# Sequence Changes in a Minibinder for the Redox Protein FMP46

## The starting design and its position on the target

The target is FMP46, a putative mitochondrial redox protein from *Kluyveromyces*; the sequence used may be one domain of it. The binder is a minibinder of 63 residues.

Target sequence: MSMFKTIQFQPRVVTLFTHKLESSHAQNLLTALKSNHKNKINIEICQKFPTRDQLEYLAKIDKPDLMEQIPKTESLLKKAAEDPLFGSPLQKCVENGSWNKQTSLWVDWEKAVLGTTVQSLKEKWLPKN

Starting binder sequence: QRVRIFEYSDGSYELYRQAKNKIKAAKNPEEAARILREARKILSASFFYFALLLARERFRRQQ

Predicted complex (target, then binder):
């Protein structure tokens, strides 16, 4: 039995990437995350641009929905992992056009789903039954 | 109680970089697993996930 397999069973976590937590779009997502779950959930607020590793993974699992938040995803993936963009403040990314100011991005890493709207949470994250 | 909220610190990216370097230097999967258990205590969930992916890929052929 791989010890890596045991480590994979982590507390449930959703990351909310947002340049402005006080915005209506971030607050609407946060409220939906808080109220639509059966079990404990850890919500991680991130106001920094994803690492290149994260961006590459997110594009692999759902490029169309990711591109609603990060329209330049394909060109940004051509950058080196050390590029200052990765991990930079999202407010700066709004200013340079790398981050859509009208949305925030929620990610459930374990379920491998993401989106930018409360509707996407209802469709992808909540149990169907 | 059902929801726990926390924010990234400015140091989170440096902590991830350090964990990544330790995993790259690990001699075997058991050492990488020990590094990951310690990293779990200090990394954000997203960074821990990618440290775990890195370790699994590095030792995939040796396991």
């Amino acid at each position: 039995m791989s010890m890596f397999k045991t480590i994979q069973f982590q507390p449930r976590v959703v990351t909310l990437f947002t340049h402005k937590l006080e915005s209506s779009h971030a607050q609407n997502l946060l409220t939906a995350l808080k109220s639509n779950h059966k079990n404990k959930i850890n919500i991680e607020i991130c106001q920094k641009f994803p690492t290149r590793d994260q961006l590459e993974y997110l594009a692999k699992i759902d490029k169309p929905d990711l591109m609603e938040q990060i329209p330049k995803t394909e060109s940004l993936l051509k950058k080196a992992a050390e590029d200052p963009l990765f991990g930079s403040p999202l407010q700066k990314c709004v200013e340079n056009g790398s981050w859509n100011k009208q949305t925030s991005l929620w990610v459930d890493w374990e379920k491998a789903v993401l989106g930018t709207t409360v509707q996407s949470l209802k469709e992808k994250w909540l149990p169907k039954n | 109680q059902r929801v726990r909220i926390f924010e990234y610190s400015d140091g989170s990216y440096e902590l991830y970089r350090q964990a990544k370097n330790k995993i790259k230097a690990a001699k075997n999967p058991e050492e990488a697993a020990r590094i990951l258990r310690e990293a779990r205590k200090i990394l954000s969930a997203s960074f821990f996930y990618f440290a775990l992916l890195l370790a699994r890929e590095r030792f995939r052929r040796q396991q």

The binder places its first strand alongside a target strand. Arg2, Arg4, Phe6 and Tyr8 form backbone hydrogen bonds with the target's Ile41, Ile43 and Ile45. Helix 1 brings Asp10 and Lys20 to the target's Lys48 and Asp53, forming a salt bridge with each. Helices 2 and 3 cover the target's Phe4, and helix 3 also reaches Val13, Tyr57 and Trp109.

Each variant below is compared with the reference, the best design so far, which at first is the starting design. Structures and outcomes alike are computed: they are model predictions, and no experiment has tested them.

## F6N + F50Y

The F6N + F50Y variant is predicted to be deleterious, so the reference stays. In strand 1, Phe6 pairs through its backbone with the target's Ile43 and Ile45 and lays its ring on Glu44. In helix 3, Phe50 packs against the target's Asp53, Gln54, Tyr57 and Trp109. The model places neither new side chain reliably. Asparagine's lack of an aromatic ring may contribute, but the two effects cannot be separated.

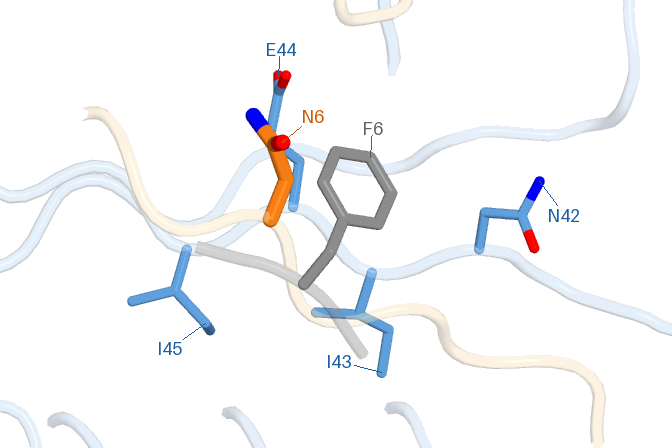
F6N beside the target's Asn42, Ile43, Glu44 and Ile45, with the old side chain in gray, the new one in orange and the target's residues in blue. Each close-up shows one of several predicted models, with close polar atoms joined by dashes; only those that persist from model to model count as bonds in the text.

## R2W + K20F

The R2W + K20F variant comes out behind in the prediction and is not kept. Arg2 loses its backbone hydrogen bond with the target's Ile41, and Trp2 only grazes Ile41 and Asn42. In helix 1, Lys20 forms a salt bridge with the target's Asp53, whereas Phe20 merely packs against it. Nearby, Tyr16 also loses its hydrogen bond to Asp53. A likely factor is that phenylalanine has no charge to offer this aspartate.

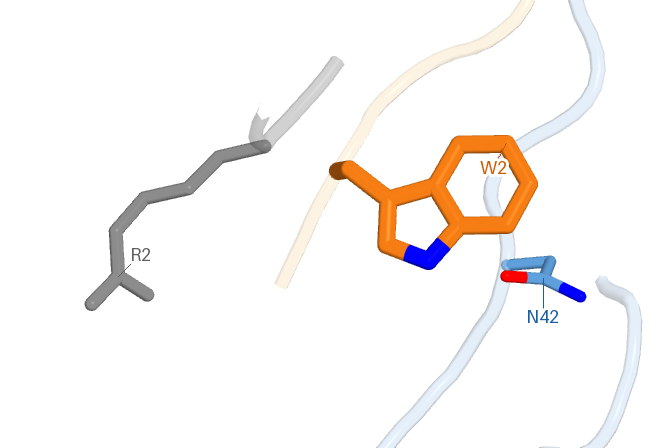
R2W beside the target's Asn42.

## F6P + R37K

The F6P + R37K variant is expected to hurt binding, and the reference is unchanged. Phe6 sits in the middle of the strand pairing, while Arg37, in helix 2, makes only slight contact with the target's Ile7. Neither replacement is positioned with confidence. Proline lacks the backbone N–H that other residues can use in strand pairing, which probably counts against it here.

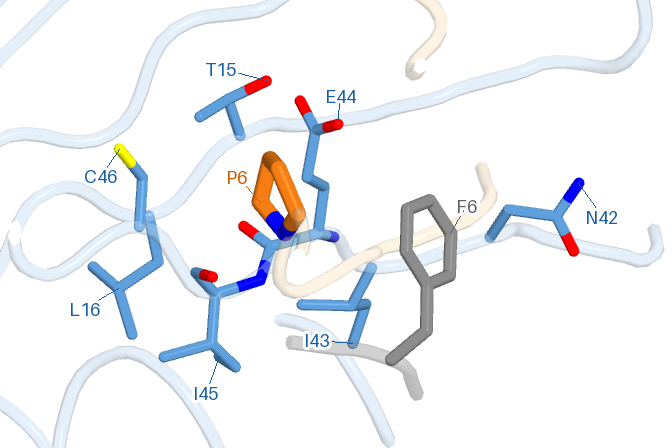
F6P beside the target's Thr15, Leu16, Asn42, Ile43, Glu44, Ile45 and Cys46.

## S46H + F50Y

The S46H + F50Y variant is predicted to be harmful and is set aside. Ser46, in helix 3, hydrogen-bonds to the target's Glu44 and Gln54 and packs on Trp109. Phe50 covers Asp53, Gln54, Tyr57 and the same tryptophan. The model settles on no clear position for either new side chain. Histidine is much larger than serine and may not fit this close contact, although F50Y could equally be responsible.

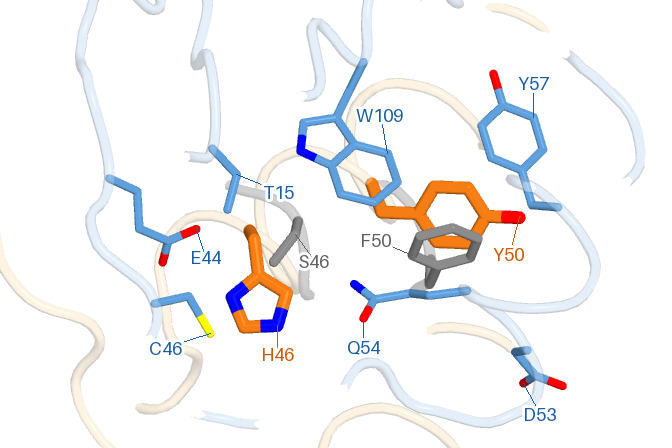
S46H and F50Y beside the target's Thr15, Glu44, Cys46, Asp53, Gln54, Tyr57 and Trp109.

## F6L + A55P

The F6L + A55P variant comes out behind in the prediction, leaving the reference in place. Phe6 contributes strand pairing and a ring over the target's Glu44; Ala55, in helix 3, rests on the target's Phe4. Both replacements are poorly defined in the model. Proline tends to disrupt a helix, so A55P is a plausible contributor, but the pair was not tested apart.

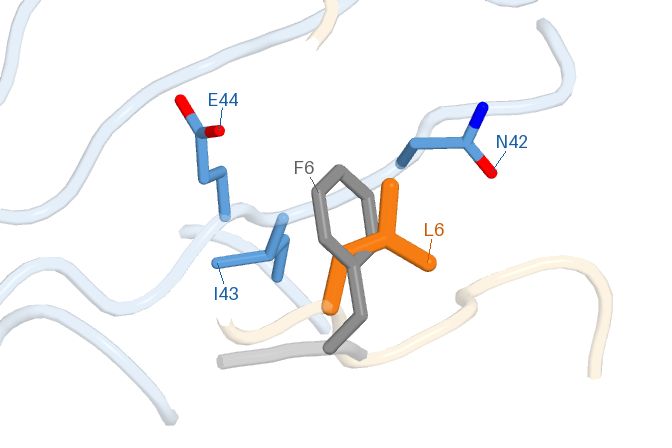
F6L beside the target's Asn42, Ile43 and Glu44.

## F6Y + S44Y

The F6Y + S44Y variant is predicted to be neutral, and the reference is retained. Tyr6 keeps both backbone hydrogen bonds, to the target's Ile43 and Ile45, but its side chain packs on Asn42 instead of Glu44. In the loop before helix 3, Ser44 gives up a hydrogen bond to Glu44, and Tyr44 packs on that residue instead. Gln63 loses its contact with Phe4. Tyrosine preserves an aromatic ring at position 6, which may explain why little changes.

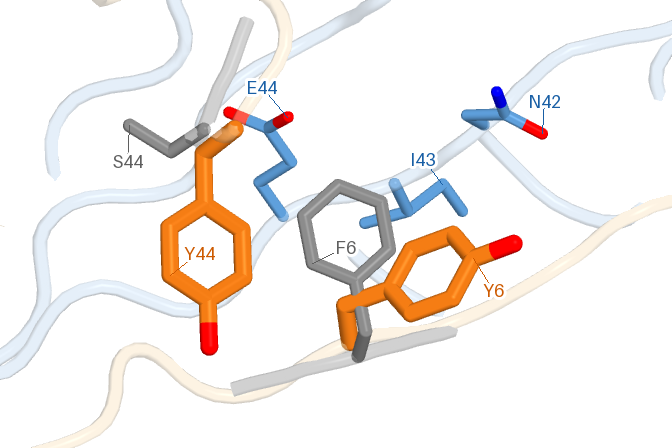
F6Y and S44Y beside the target's Asn42, Ile43 and Glu44.

## E7G + L36M

The E7G + L36M variant is expected to be harmless but brings no gain, so it is not carried forward. Glu7 packs on the target's Ile45 from strand 1; Gly7 makes only marginal contact. Leu36, in helix 2, touches Phe4 and Ile7, and Met36 keeps only Ile7. Tyr49 exchanges its contacts with Tyr57 for packing on Glu110. Methionine is nonpolar like leucine, which may soften the change.

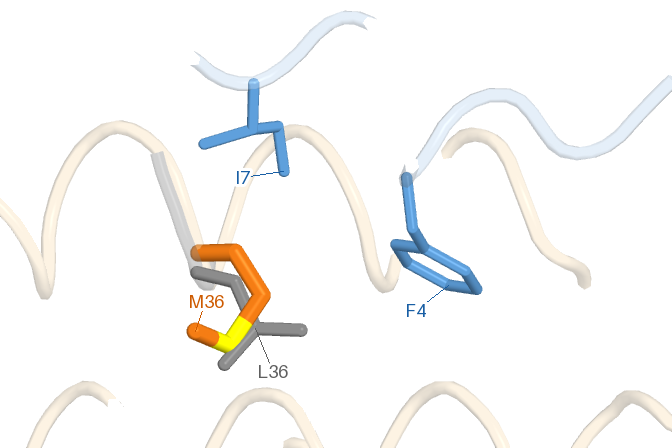
L36M beside the target's Phe4 and Ile7.

## I5Y + R37V

The I5Y + R37V variant is predicted to be neutral, and the reference stands. Ile5 packs on the target's Ile45 from strand 1, and Tyr5 does the same. Position 37 has only slight contact with the target's Ile7, whether arginine or valine is there. With the contacts essentially preserved, an unchanged prediction is unsurprising.

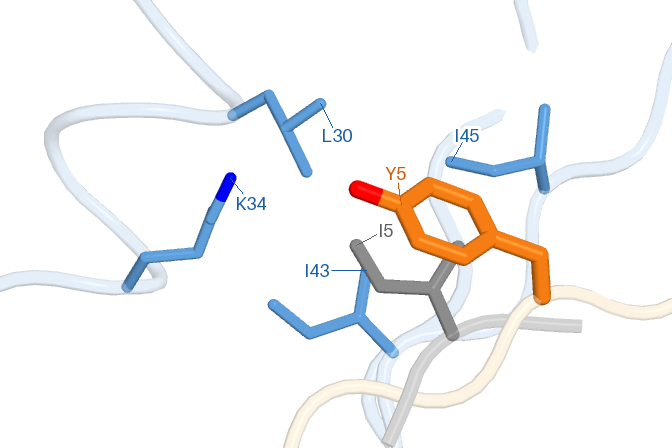
I5Y beside the target's Leu30, Lys34, Ile43 and Ile45.

## A45L + Y49F

The A45L + Y49F variant is predicted to be beneficial and becomes the new reference. At the start of helix 3, Ala45 touches the target's Val13; Leu45 also reaches Pro11 and Asn42 while keeping its backbone hydrogen bond to Glu44. Tyr49 had a hydrogen bond to Tyr57 and packed on Tyr57 and Trp109. Phe49 gives up Tyr57, keeps Trp109 and adds Gln10 and Glu110. Leucine's larger nonpolar surface probably helps, though the two replacements were not separated.

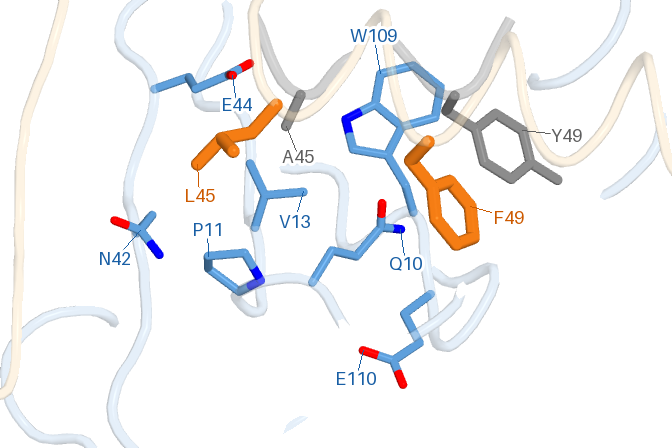
A45L and Y49F beside the target's Gln10, Pro11, Val13, Asn42, Glu44, Trp109 and Glu110.

## I5M + D10T

The I5M + D10T variant comes out behind in the prediction, and the reference does not change. Met5 still packs on the target's Ile45. At the start of helix 1, however, Asp10 loses its salt bridge with Lys48, and Thr10 makes no lasting contact. Arg4 and Phe6 each lose a backbone hydrogen bond to the target strand, while Gln1 gains contacts near Lys34. Threonine cannot replace aspartate's charge, a likely part of the loss.

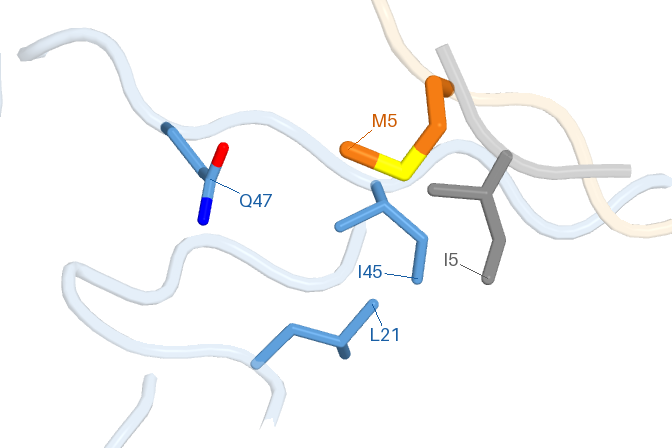
I5M beside the target's Leu21, Ile45 and Gln47.

## Y16S + F50P

The Y16S + F50P variant is predicted to be harmful and is dropped. Tyr16, in helix 1, hydrogen-bonds to the target's Asp53, which Ser16 hardly reaches. Pro50 keeps Asp53 and Gln54 but loses Tyr57. The whole binder also shifts, rearranging the strand's backbone hydrogen bonds. Proline within helix 3 may be part of the cause, but the shift prevents a clean assignment.

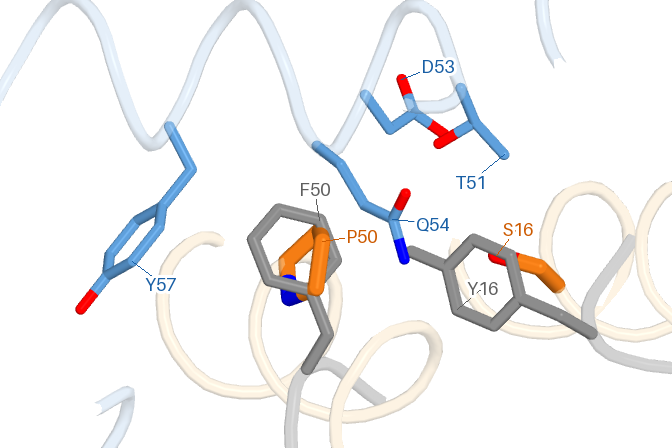
Y16S and F50P beside the target's Thr51, Asp53, Gln54 and Tyr57.

## E30I + F50H

The E30I + F50H variant is expected to help, and it becomes the new reference. In helix 2, Ile30 packs on the target's Met3, as Glu30 did. In helix 3, His50 keeps Gln54 and Tyr57, gains Trp109 and leaves Asp53. Leu45 and Phe49 now also pack on Phe9, while Leu36 loses Ile7. Isoleucine, being nonpolar, should suit Met3 better than a charged glutamate, but the share due to each replacement is unknown.

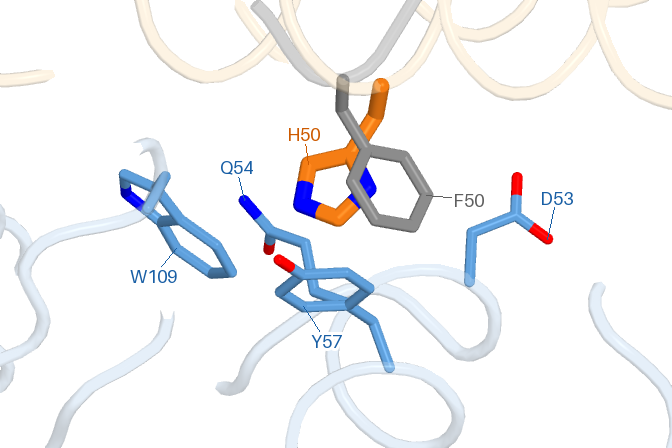
F50H beside the target's Asp53, Gln54, Tyr57 and Trp109.

## Y8K + S46H

The Y8K + S46H variant is predicted to be strongly deleterious, so the reference remains. Tyr8, after strand 1, pairs with the target's Ile45, packs on Glu44 and Cys46, and hydrogen-bonds to Glu44. Ser46 also hydrogen-bonds to Glu44 and packs on Trp109. The model places neither new side chain dependably. Lysine's charge is opposite to that of Glu44, so charge alone does not explain the loss; histidine's bulk at position 46 may contribute.

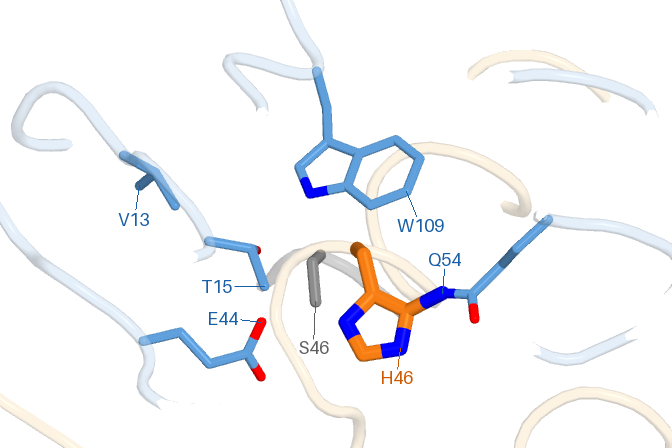
S46H beside the target's Val13, Thr15, Glu44, Gln54 and Trp109.

## K20T + S44A

The K20T + S44A variant comes out far behind in the prediction and is not adopted. Lys20 gives up its salt bridge with the target's Asp53, and Thr20 finds no stable partner. Position 44 only brushes the target's Glu44, with serine or alanine alike. The contacts therefore point towards the missing positive charge at position 20, without proving that it accounts for the whole effect.

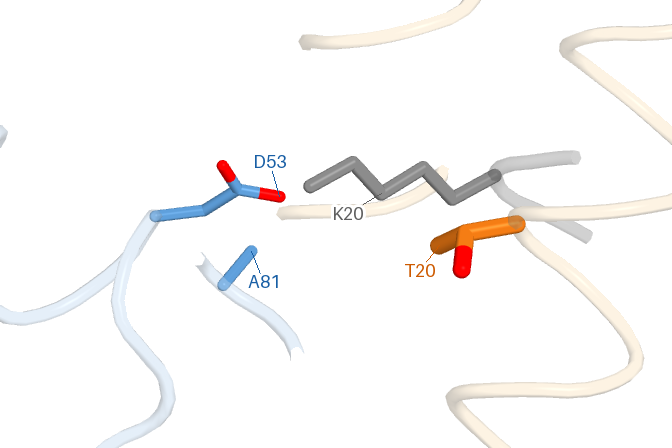
K20T beside the target's Asp53 and Ala81.

## R4H + I5F

The R4H + I5F variant is expected to hurt binding severely, and the reference is kept. His4 hydrogen-bonds to and packs on the target's Asn42, while its backbone pairs with Ile43 and Ile45 rather than Ile41 and Ile43. Phe5 keeps Ile45 and adds Leu21. The binder shifts, and Arg2 loses its contacts with His37. The new contacts look favorable in isolation, so the disturbed strand pairing is the likelier source of the loss.

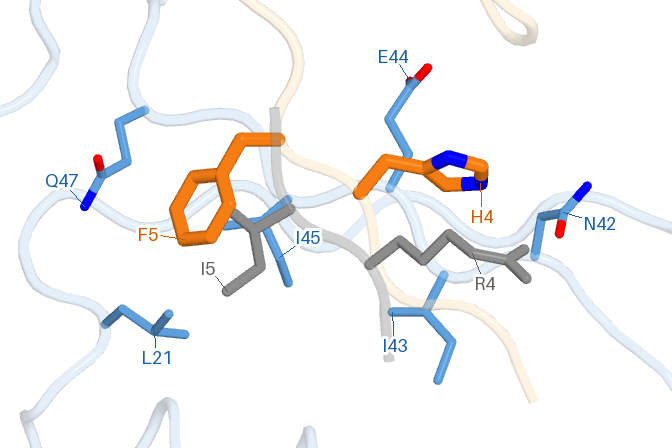
R4H and I5F beside the target's Leu21, Asn42, Ile43, Glu44, Ile45 and Gln47.

## S9D + F49L

The S9D + F49L variant is predicted to be strongly harmful and goes no further. Ser9 has slight contact with the target's Lys48; Asp9 has no lasting contact, despite its opposite charge. In helix 3, Phe49 packs on Phe9, Tyr57 and Trp109, but Leu49 retains only Trp109. Tyr8 also loses its hydrogen bond to Glu44. The loss of an aromatic ring at position 49 is a reasonable partial explanation.

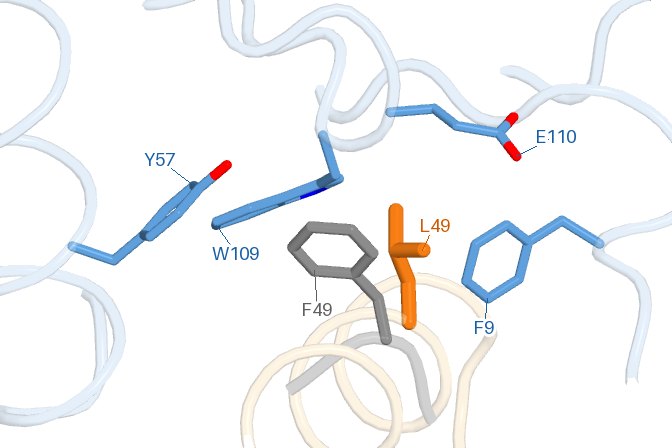
F49L beside the target's Phe9, Tyr57, Trp109 and Glu110.

## F49M + R56W

The F49M + R56W variant comes out far behind in the prediction, and the reference is unaltered. Met49 keeps the target's Trp109 and gains Val13 but loses Phe9 and Tyr57. Farther along helix 3, Arg56 packs on Phe4, which Trp56 scarcely meets. Arg17 gains a salt bridge with Glu82. Methionine is nonpolar but not aromatic, which may matter beside these aromatic residues.

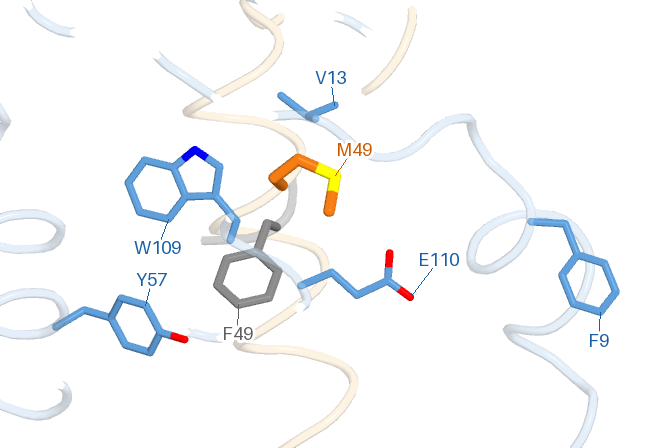
F49M beside the target's Phe9, Val13, Tyr57, Trp109 and Glu110.

## Y8M + Q62L

The Y8M + Q62L variant is predicted to be beneficial and becomes the new reference. Met8 keeps its backbone pairing with the target's Ile45 and its packing on Glu44 and Cys46, but loses tyrosine's hydrogen bond to Glu44. Near the end of helix 3, Gln62 has no stable contact, and Leu62 only skims Met1. Leu45 loses Phe9. These contacts do not clearly explain the improvement.

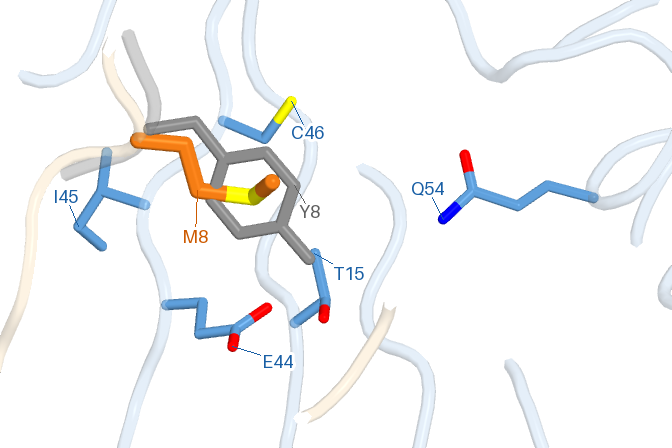
Y8M beside the target's Thr15, Glu44, Ile45, Cys46 and Gln54.

## F49M + L53M

The F49M + L53M variant is predicted to be strongly deleterious, and the reference is unchanged. Met49 keeps the target's Trp109 and Glu110 but loses Phe9 and Tyr57. Met53 retains Leu53's contact with Tyr57 and adds Trp109. Elsewhere, Tyr13 loses Cys46 and its hydrogen bond to the backbone of Lys48. The missing ring at position 49 again offers a plausible, though not isolated, reason.

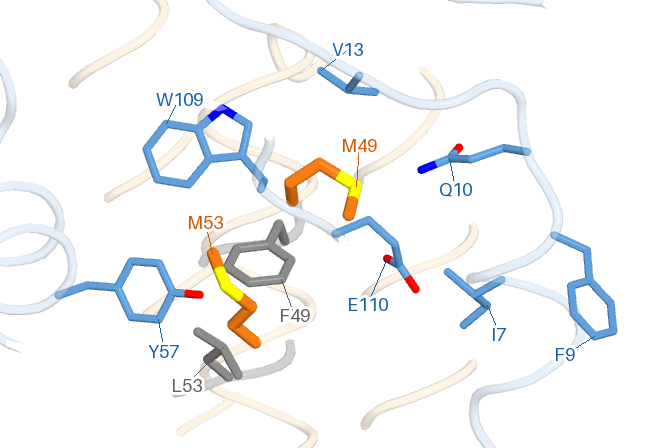
F49M and L53M beside the target's Ile7, Phe9, Gln10, Val13, Tyr57, Trp109 and Glu110.

## The best design

The best design overall is the Y8M + Q62L variant, which also carries A45L, Y49F, E30I and F50H. It is predicted to be far better than the starting design.

Final binder sequence: QRVRIFEMSDGSYELYRQAKNKIKAAKNPIEAARILREARKILSLSFFFHALLLARERFRRLQ

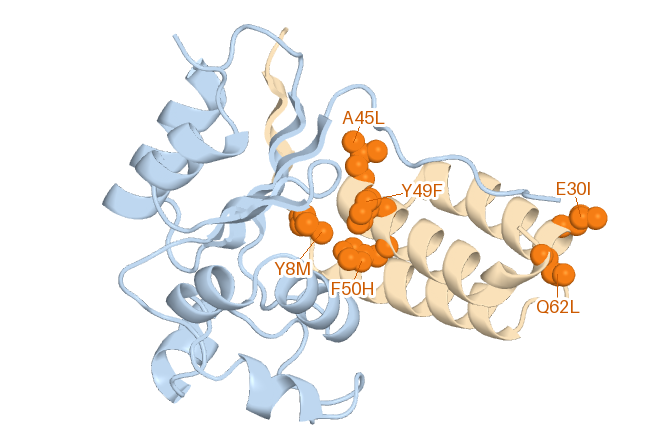
The whole final complex, with the target in pale blue, the binder in pale orange and the side chains that differ from the start as orange spheres.

## What this target wants from a binder

The predictions favor a binder strand that pairs through its backbone with the target's Ile41, Ile43 and Ile45. Position 6 appears to want an aromatic residue: tyrosine is tolerated, while the variants with asparagine, proline or leucine all fall behind. Position 5 keeps its contact with Ile45 through several nonpolar or aromatic side chains, but its losing variants also carried other changes. At position 8, methionine is favored alongside Q62L, and lysine fares badly alongside S46H.

Helix 1 needs charges that match the target's: a negative one at position 10 for Lys48 and a positive one at position 20 for Asp53. Both variants that remove Lys20 are predicted to be worse.

In helix 3, phenylalanine at position 49 suits the surface formed by Phe9, Tyr57 and Trp109; all three variants with leucine or methionine there lose heavily. Leucine at position 45 is favored beside Val13, and small Ser46 is preferable to histidine. Position 50 accepts histidine in a winning pair, whereas tyrosine and proline appear only in losing ones, so an aromatic ring alone is not enough there. Nonpolar residues in helices 2 and 3 cover Phe4, and isoleucine at position 30 may help near Met3.

The predictions advise against disturbing the strand pairing, removing the matched charges or placing proline in the strand or helix 3. Because every variant combines two replacements, the lessons for single positions remain provisional.